Student: The target is the H15 domain of histone H1.5 from Caenorhabditis elegans: AHPPFINMITEAVSNLKDRKGSSRVAIFKFITAKYTLGDQVNKTNAHLRSALKKGVVSKVLVQTNGIGANGRFRLAV

The starting antibody Fv, numbered sequentially along each chain, is: VH: QVQLVQSGAEVKKPGSSVKVSCKASGYTFTTYETEWVRQAPGQGLEWMGIISSANGKTDYNQRFKGRVTITADESTSTAYMELSSLRSEDTAVYYCARELFGGDDTTELWGQGTLVTVSS VL: DIVMTQTPLSLSVTPGQPASISCRSSQSLLLGNIFNELHWYLQKPGQSPQLLIYEVSNRASGVPDRFSGSGSGTDFTLKISRVEAEDVGVYYCMQILQEPYTFGQGTKLEIK

The two are predicted to dock like this:
């Protein structure tokens, strides 16, 4: 079992501490190093894309560049 | 009912502009991106660009960047695509689409298409 | 621009038989050596395109399990294990690795 994707994403972004924000690939690597997700990579990618977009809409995340699930993400203040 | 409804067919002269609307209903417009894709008669699909309703950011196929403008109006839940300096090769069906990346629903939603005919 | 090449361009299949459509990209679709960024669409006669498979192998909502996708890097495949009459239309692959996103030229599937 693992926490909701948004919780794992916020943990990843917080720990990676990239000034320009963290990429989806960097977030994935952090999450899979810490958690057992049980899904194939293609399914995990879909979940991650979805959670990132929802995180920006809900203002939990800020997308510092890019559009959609592309570019870089950091925590909102 | 969740749907995207586009404006009606248009006949345009070369050199003019067209603005196609795409009205969303049945969902929260600001939570999704809207993409525009066109299809010339008898041909395949061509991606034109995308707008994020959340922050207004756009990205365009550079083949169209000088001629295409994509906008959104939150108050009416409507996205727009404007193509200027029309040529005969711009004759196509223009589609808007909502890409769904969220939750339990993976259905992508497409408008019905708008035929734009460019002729002298 | 990434060029997407589909084969075959036309396919005629007896109902109940399998079908296979190939999609090749001009460069790898792997993001960070991990994610392949490719979708499959079906456009039925007279209709708008509809998403069939996303991120290589995930079926969109309502898509029957006789549809499957696979592949990595530059080579991707859509398979229909048992073709039905409702499967008629034009199938497109689409890369979403980098803008501009691009489609293959399409594969028309017909019933014999």
């Amino acid at each position: 079992a693992h926490p909701p994707f948004i919780n794992m994403i916020t943990e990843a972004v917080s720990n990676l501490k990239d000034r320009k924000g963290s990429s989806r690939v960097a977030i994935f690597k952090f999450i899979t190093a810490k958690y057992t997700l049980g899904d194939q990579v293609n399914k995990t990618n879909a979940h991650l894309r979805s959670a990132l977009k929802k995180g920006v809409v809900s203002k939990v995340l800020v997308q510092t560049n890019g559009i959609g699930a592309n570019g870089r993400f950091r925590l909102a203040v | 009912q969740v749907q995207l409804v586009q404006s009606g067919a248009e006949v345009k002269k070369p050199g003019s502009s067209v603005k196609v609307s795409c009205k969303a209903s049945g969902y929260t417009f600001t939570t999704y991106e809207t993409e525009w894709v066109r299809q010339a008669p008898g041909q395949g699909l061509e991606w034109m660009g995308i707008i994020s309703s959340a922050n207004g950011k756009t990205d365009y196929n550079q083949r169209f960047k000088g001629r295409v403008t994509i906008t959104a109006d939150e108050s009416t839940s409507t996205a727009y695509m404007e193509l200027s300096s029309l040529r005969s090769e711009d004759t196509a069906v223009y589609y808007c689409a909502r890409e769904l990346f969220g939750g339990d629903d993976t259905t992508e939603l497409w408008g019905q298409g708008t035929l734009v005919t460019v002729s002298s | 621009d990434i060029v997407m090449t589909q084969t075959p361009l036309s396919l005629s299949v007896t109902p109940g038989q399998p079908a296979s459509i190939s999609c090749r990209s001009s460069q790898s679709l792997l993001l960070g050596n991990i994610f392949n960024e490719l979708h499959w669409y079906l456009q039925k006669p007279g209709q708008s395109p509809q998403l069939l498979i996303y991120e290589v192998s995930n079926r969109a909502s309502g898509v029957p399990d006789r549809f499957s996708g696979s592949g990595s890097g530059t080579d991707f495949t859509l398979k229909i294990s048992r073709v039905e009459a409702e499967d008629v239309g034009v199938y497109y692959c689409m890369q979403i690795l980098q803008e501009p996103y691009t489609f293959g030229q399409g594969t028309k599937l017909e019933i014999k």

Tutor: All structures and binding outcomes here are computer predictions, not measurements.

Student: What does VL E37Q, in CDR-L1, do?

Tutor: The predicted effect is strongly negative. The glutamate forms salt bridges with target R24 and R49 and a hydrogen bond with target N45. With glutamine, the complex cannot be placed reliably, so its contacts are unknown. Glutamine is similar in size but neutral, which suggests that these arginines need a negative partner. The starting design remains the current lead.

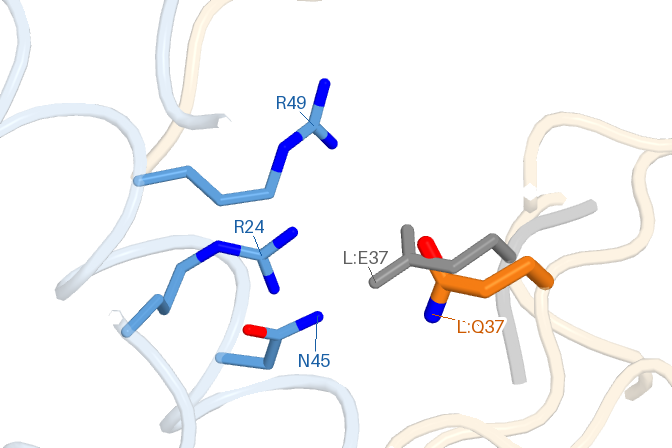
VL E37Q, with the old side chain in gray, the new one in orange, and target R24, N45 and R49 in blue. Only one of the repeated predictions is pictured each time, with dashes for its possible hydrogen bonds; a bond that most other predictions lack is treated as absent in the text.

Student: And VL V56N, in CDR-L2?

Tutor: It is disfavored by the calculation. Valine only grazes target N42, and asparagine makes no lasting contact. Elsewhere, VH E99 gains a salt bridge with target R49, but VL E37 loses its hydrogen bond to target N45, and VH F101 loses contacts with target S50 and K53. The cost may be indirect, through the loop's shape.

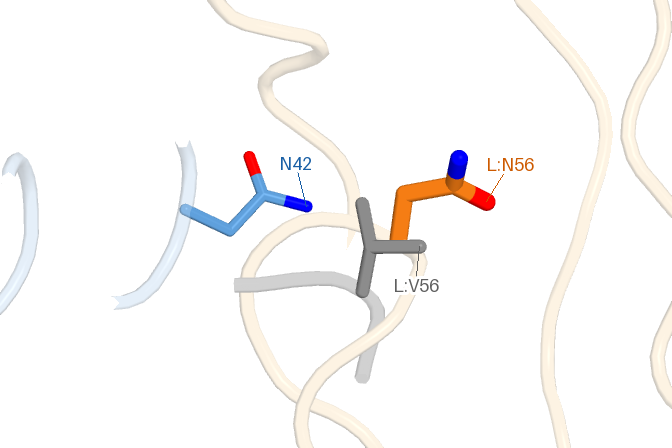
VL V56N beside target N42.

Student: What about VH A54V, in CDR-H2?

Tutor: The predicted effect is positive. Alanine has no steady contact, whereas valine reaches target V56, plausibly burying more nonpolar surface. Nearby, VH T30 replaces VH T31 against target V57 and VH Y32 meets target K53, although VH F101 loses its backbone hydrogen bond to target S50. This mutant becomes the current lead.

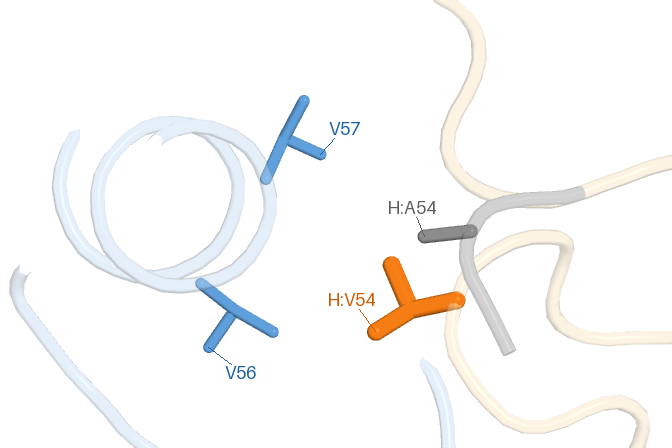
VH A54V with target V56 and V57.

Student: How does VH F101R, in CDR-H3, fare?

Tutor: The calculation disfavors it. Phenylalanine lies against target K53, K54 and V57. Arginine keeps the lysine contacts and makes a backbone hydrogen bond to target S50, but loses the valine. The salt bridge from VH E33 to target K53 also goes. A positive side chain probably sits poorly beside lysines, whose hydrocarbon stems can accommodate a nonpolar neighbor.

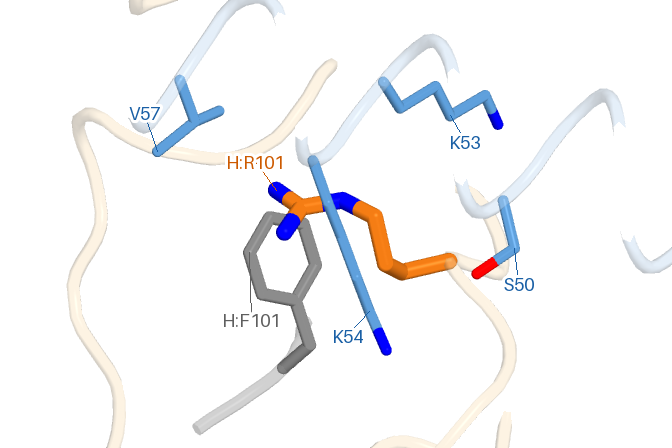
VH F101R with target S50, K53, K54 and V57, the old binder superimposed on the new pose.

Student: What happens with VL V56T?

Tutor: The predicted effect is neutral, so the current lead stands. Threonine brushes target N42 just as valine does, and VL N58 gains packing against that residue. Threonine shares valine's branching at the beta carbon, which asparagine lacks, so shape may matter more here than polarity.

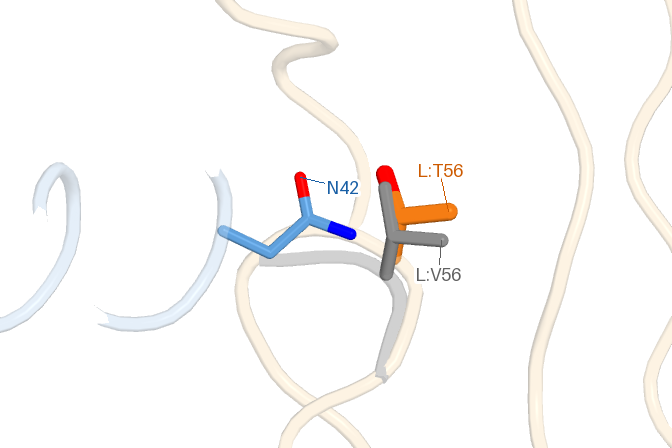
VL V56T next to target N42.

Student: And VH K57R, in CDR-H2?

Tutor: This swap is favored by the calculation. Lysine simply rests against target I67. Arginine keeps that contact, adds target N65, and hydrogen-bonds to the backbone of target Q63, T64 and G66. Its broad guanidinium group can donate to several carbonyls at once, which likely suits this stretch of strand and loop. It joins VH A54V in the current lead.

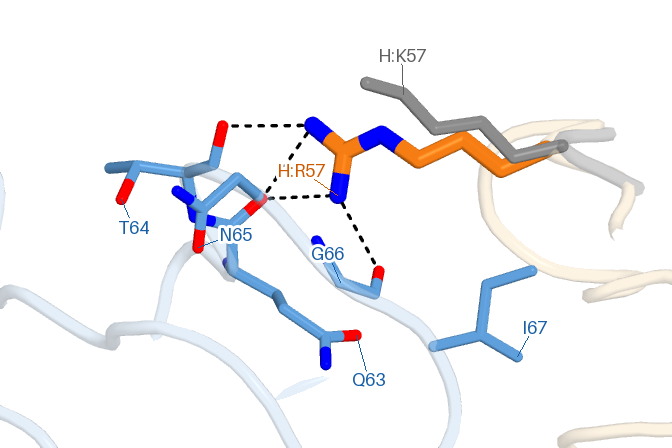
VH K57R alongside target Q63, T64, N65, G66 and I67.

Student: What does VH Y32P do in CDR-H1?

Tutor: Its predicted effect is positive. Tyrosine touches target K53, V56, V57 and G68, with hydrogen bonds to target Q63 and the G68 backbone. Proline retains only target V57. Meanwhile, VH E33 trades its salt bridge with target K53 for packing and a hydrogen bond at the target G68 backbone. The contacts alone do not explain the gain, though proline might stiffen the loop in a useful shape. The current lead takes on this swap too.

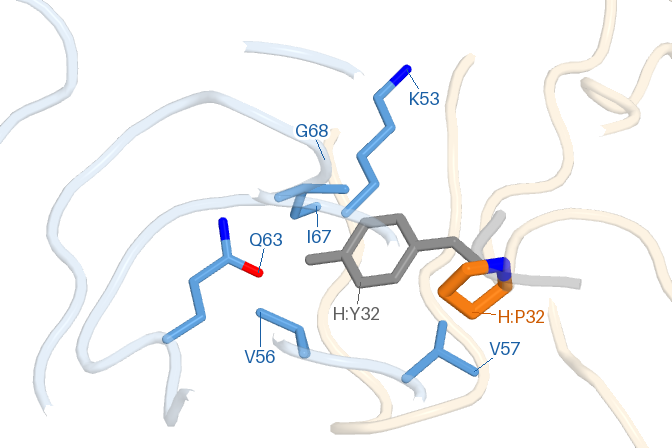
VH Y32P among target K53, V56, V57, Q63, I67 and G68.

Student: And its neighbor, VH T31S?

Tutor: The prediction is essentially unchanged. Threonine sits against target K53, while serine, lacking the methyl group, hardly reaches it. VL N58 also loses its packing with target K43. Neither contact seems to contribute much, and threonine stays.

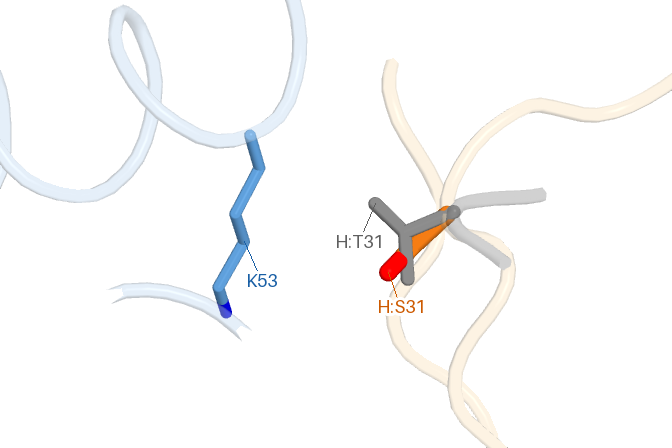
VH T31S beside target K53.

Student: What about VL E99F, in CDR-L3?

Tutor: The calculation has no real preference. Glutamate has no stable target contact, and phenylalanine reaches target I67, while VL F35 slips off target L48. Several VH residues already surround that isoleucine, so another nonpolar neighbor may add little. The swap is not kept.

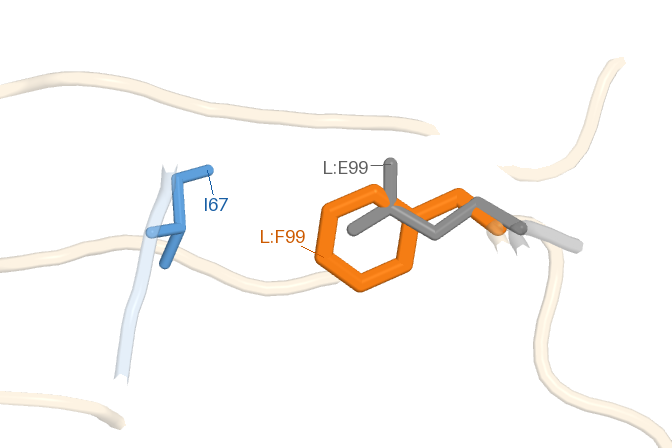
VL E99F with target I67.

Student: How does VL F35H, in CDR-L1, turn out?

Tutor: It is strongly disfavored by the calculation. Phenylalanine nestles among target R24, V25, F28, V41, N45 and L48, a largely hydrophobic site between helices. Histidine hydrogen-bonds to target R24 and N45 but loses the nonpolar partners, and VL E37 loses its hydrogen bond to target N45. New contacts elsewhere with target K43 do not rescue it. The smaller, more polar ring apparently cannot replace the buried phenyl group.

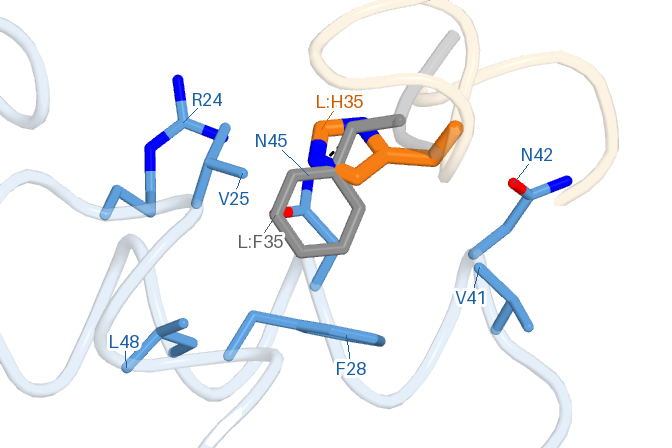
VL F35H amid target R24, V25, F28, V41, N42, N45 and L48.

Student: And VH D59V, in CDR-H2?

Tutor: The predicted effect is neutral. Aspartate lies against target I67, whereas valine only skims it. VH S52 gains contact with that isoleucine as VH R57 loses it, so the packing seems merely redistributed. The current lead keeps aspartate.

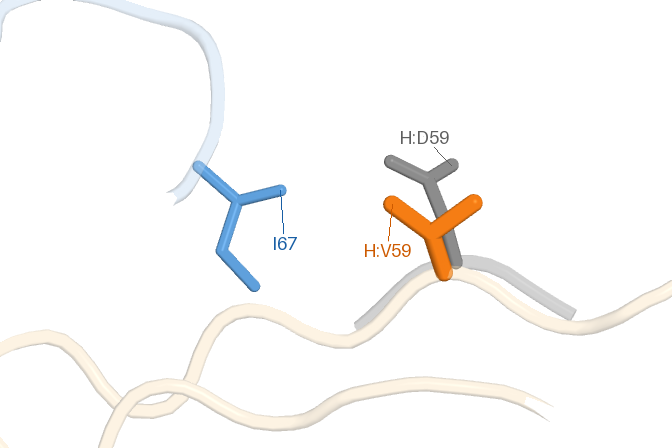
VH D59V near target I67.

Student: What if VH V54A puts the alanine back?

Tutor: It is neither favored nor disfavored. In the current lead, valine only grazes target V56, and alanine does the same. Valine was favored before VH K57R and VH Y32P arrived, so its benefit appears to depend on its surroundings. With no predicted gain from reverting, it stays.

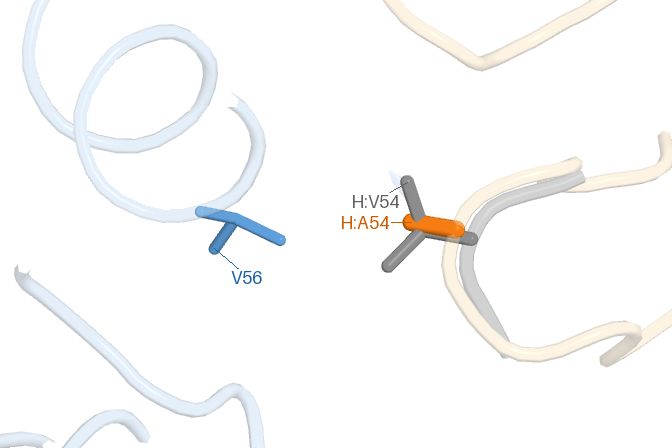
VH V54A beside target V56.

Student: What does VL I34L do in CDR-L1?

Tutor: The calculation rates the two about equally. Both side chains rest on target F28 and K29, suggesting that this spot accepts aliphatic bulk with either branching pattern. Elsewhere, VH V54 gains packing on target V56 and V57, while VL F35 loses target L48. Isoleucine is retained.

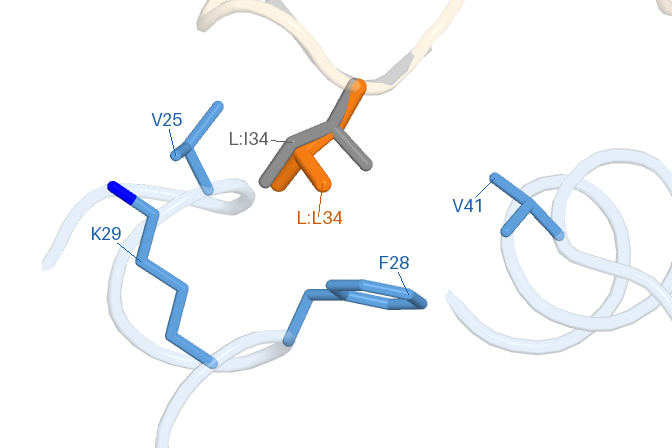
VL I34L with target V25, F28, K29 and V41.

Student: And VH F101P?

Tutor: Here the predicted effect is negative. Phenylalanine covers target K53 and K54 in the current lead, but proline makes no persistent target contact. Added packing by VH V54 and VH E99 does not compensate. Proline probably lacks the reach, and it may also bend CDR-H3 unfavorably.

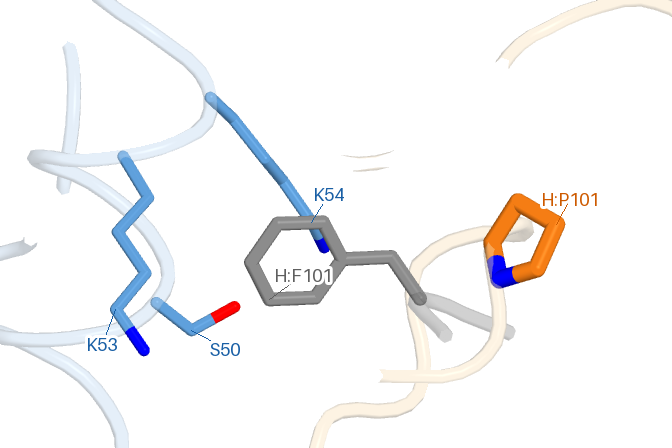
VH F101P with target S50, K53 and K54.

Student: How about VL N58E, in CDR-L2?

Tutor: There is no appreciable predicted change. Asparagine hydrogen-bonds to the backbone of target N42 and touches target K43. Glutamate lies against both and forms a salt bridge with the lysine, but gives up the hydrogen bond. The exchange may simply be even, and it is not carried forward.

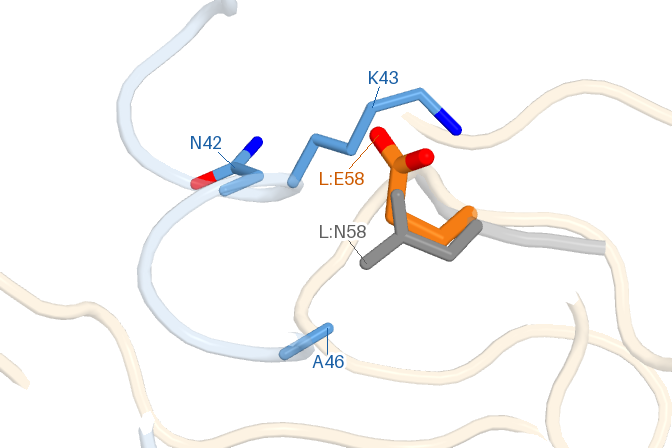
VL N58E near target N42, K43 and A46.

Student: What happens with VH T31W?

Tutor: This mutant comes out level with the current lead in the calculation. Tryptophan gives up threonine's contact with target K53 and only brushes target V57. VH E33 switches from target G68 back to a salt bridge with target K53. Since serine is tolerated too, size seems unimportant here, and threonine remains.

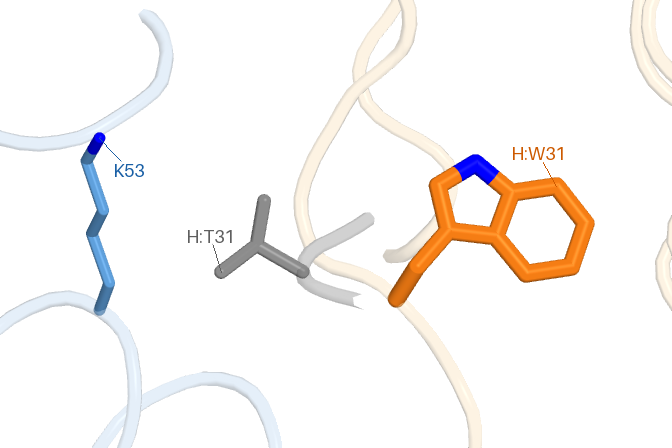
VH T31W next to target K53.

Student: And VH F101L?

Tutor: Its predicted effect is neutral, so phenylalanine stays. Leucine holds on to target K54, though it no longer lies against target K53, and VH D105 gains a salt bridge with target K43. Taken with arginine and proline, this suggests that the position needs an uncharged side chain with some reach, but not necessarily an aromatic one.

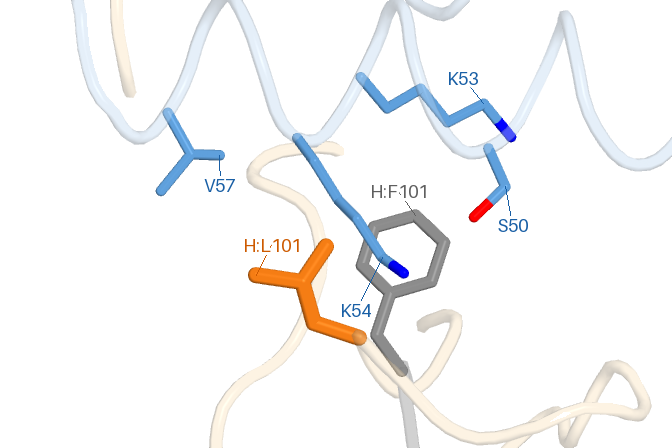
VH F101L with target S50, K53, K54 and V57.

Student: What about VH E33Q, in CDR-H1?

Tutor: The calculation is indifferent to it. Glutamate touches target G68 and hydrogen-bonds to its backbone, while glutamine makes only glancing contact with target K53, I67 and G68. Unlike VL E37, this glutamate has no salt bridge in the current lead, which may be why its charge is dispensable. The swap is not adopted.

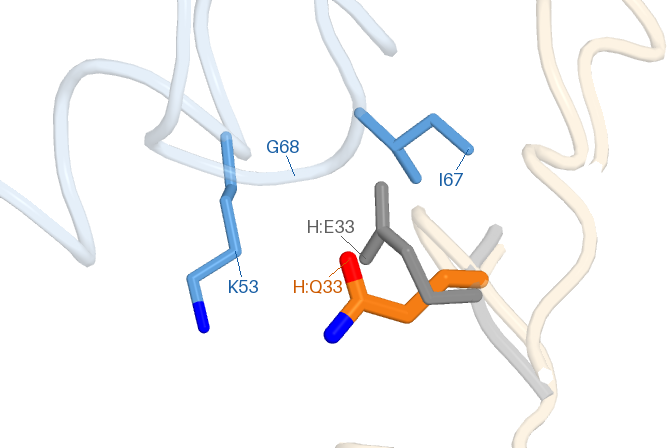
VH E33Q with target K53, I67 and G68.

Student: Which design ranks highest overall?

Tutor: The one carrying VH A54V + VH K57R + VH Y32P, which the calculation strongly favors over the start and whose interface is confidently predicted. Its sequence is: VH: QVQLVQSGAEVKKPGSSVKVSCKASGYTFTTPETEWVRQAPGQGLEWMGIISSVNGRTDYNQRFKGRVTITADESTSTAYMELSSLRSEDTAVYYCARELFGGDDTTELWGQGTLVTVSS VL: DIVMTQTPLSLSVTPGQPASISCRSSQSLLLGNIFNELHWYLQKPGQSPQLLIYEVSNRASGVPDRFSGSGSGTDFTLKISRVEAEDVGVYYCMQILQEPYTFGQGTKLEIK

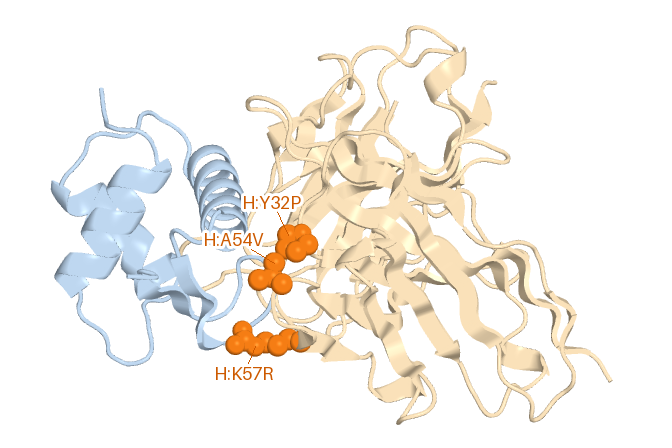
The whole final complex, with the target in pale blue, the binder in pale orange, and side chains that differ from the start as orange spheres.

Student: So what does this target want from a binder?

Tutor: The predictions depend most on two CDR-L1 positions. They favor a negative charge at VL 37, facing target R24 and R49, and phenylalanine at VL 35, in the hydrophobic site between helices. On the VH side, they favor arginine at VH 57 to engage the target backbone from Q63 to G66, proline at VH 32, and phenylalanine or leucine at VH 101, against target K54. Valine at VH 54 is favored early but looks dispensable later, and VL 56 seems to prefer a beta-branched residue.

The swaps tried at VH 31, 33 and 59 and at VL 34, 58 and 99 make little predicted difference, even when they add a contact. What the predictions argue against is neutralizing VL E37, putting histidine at VL 35 or asparagine at VL 56, and placing a positive charge or proline at VH 101.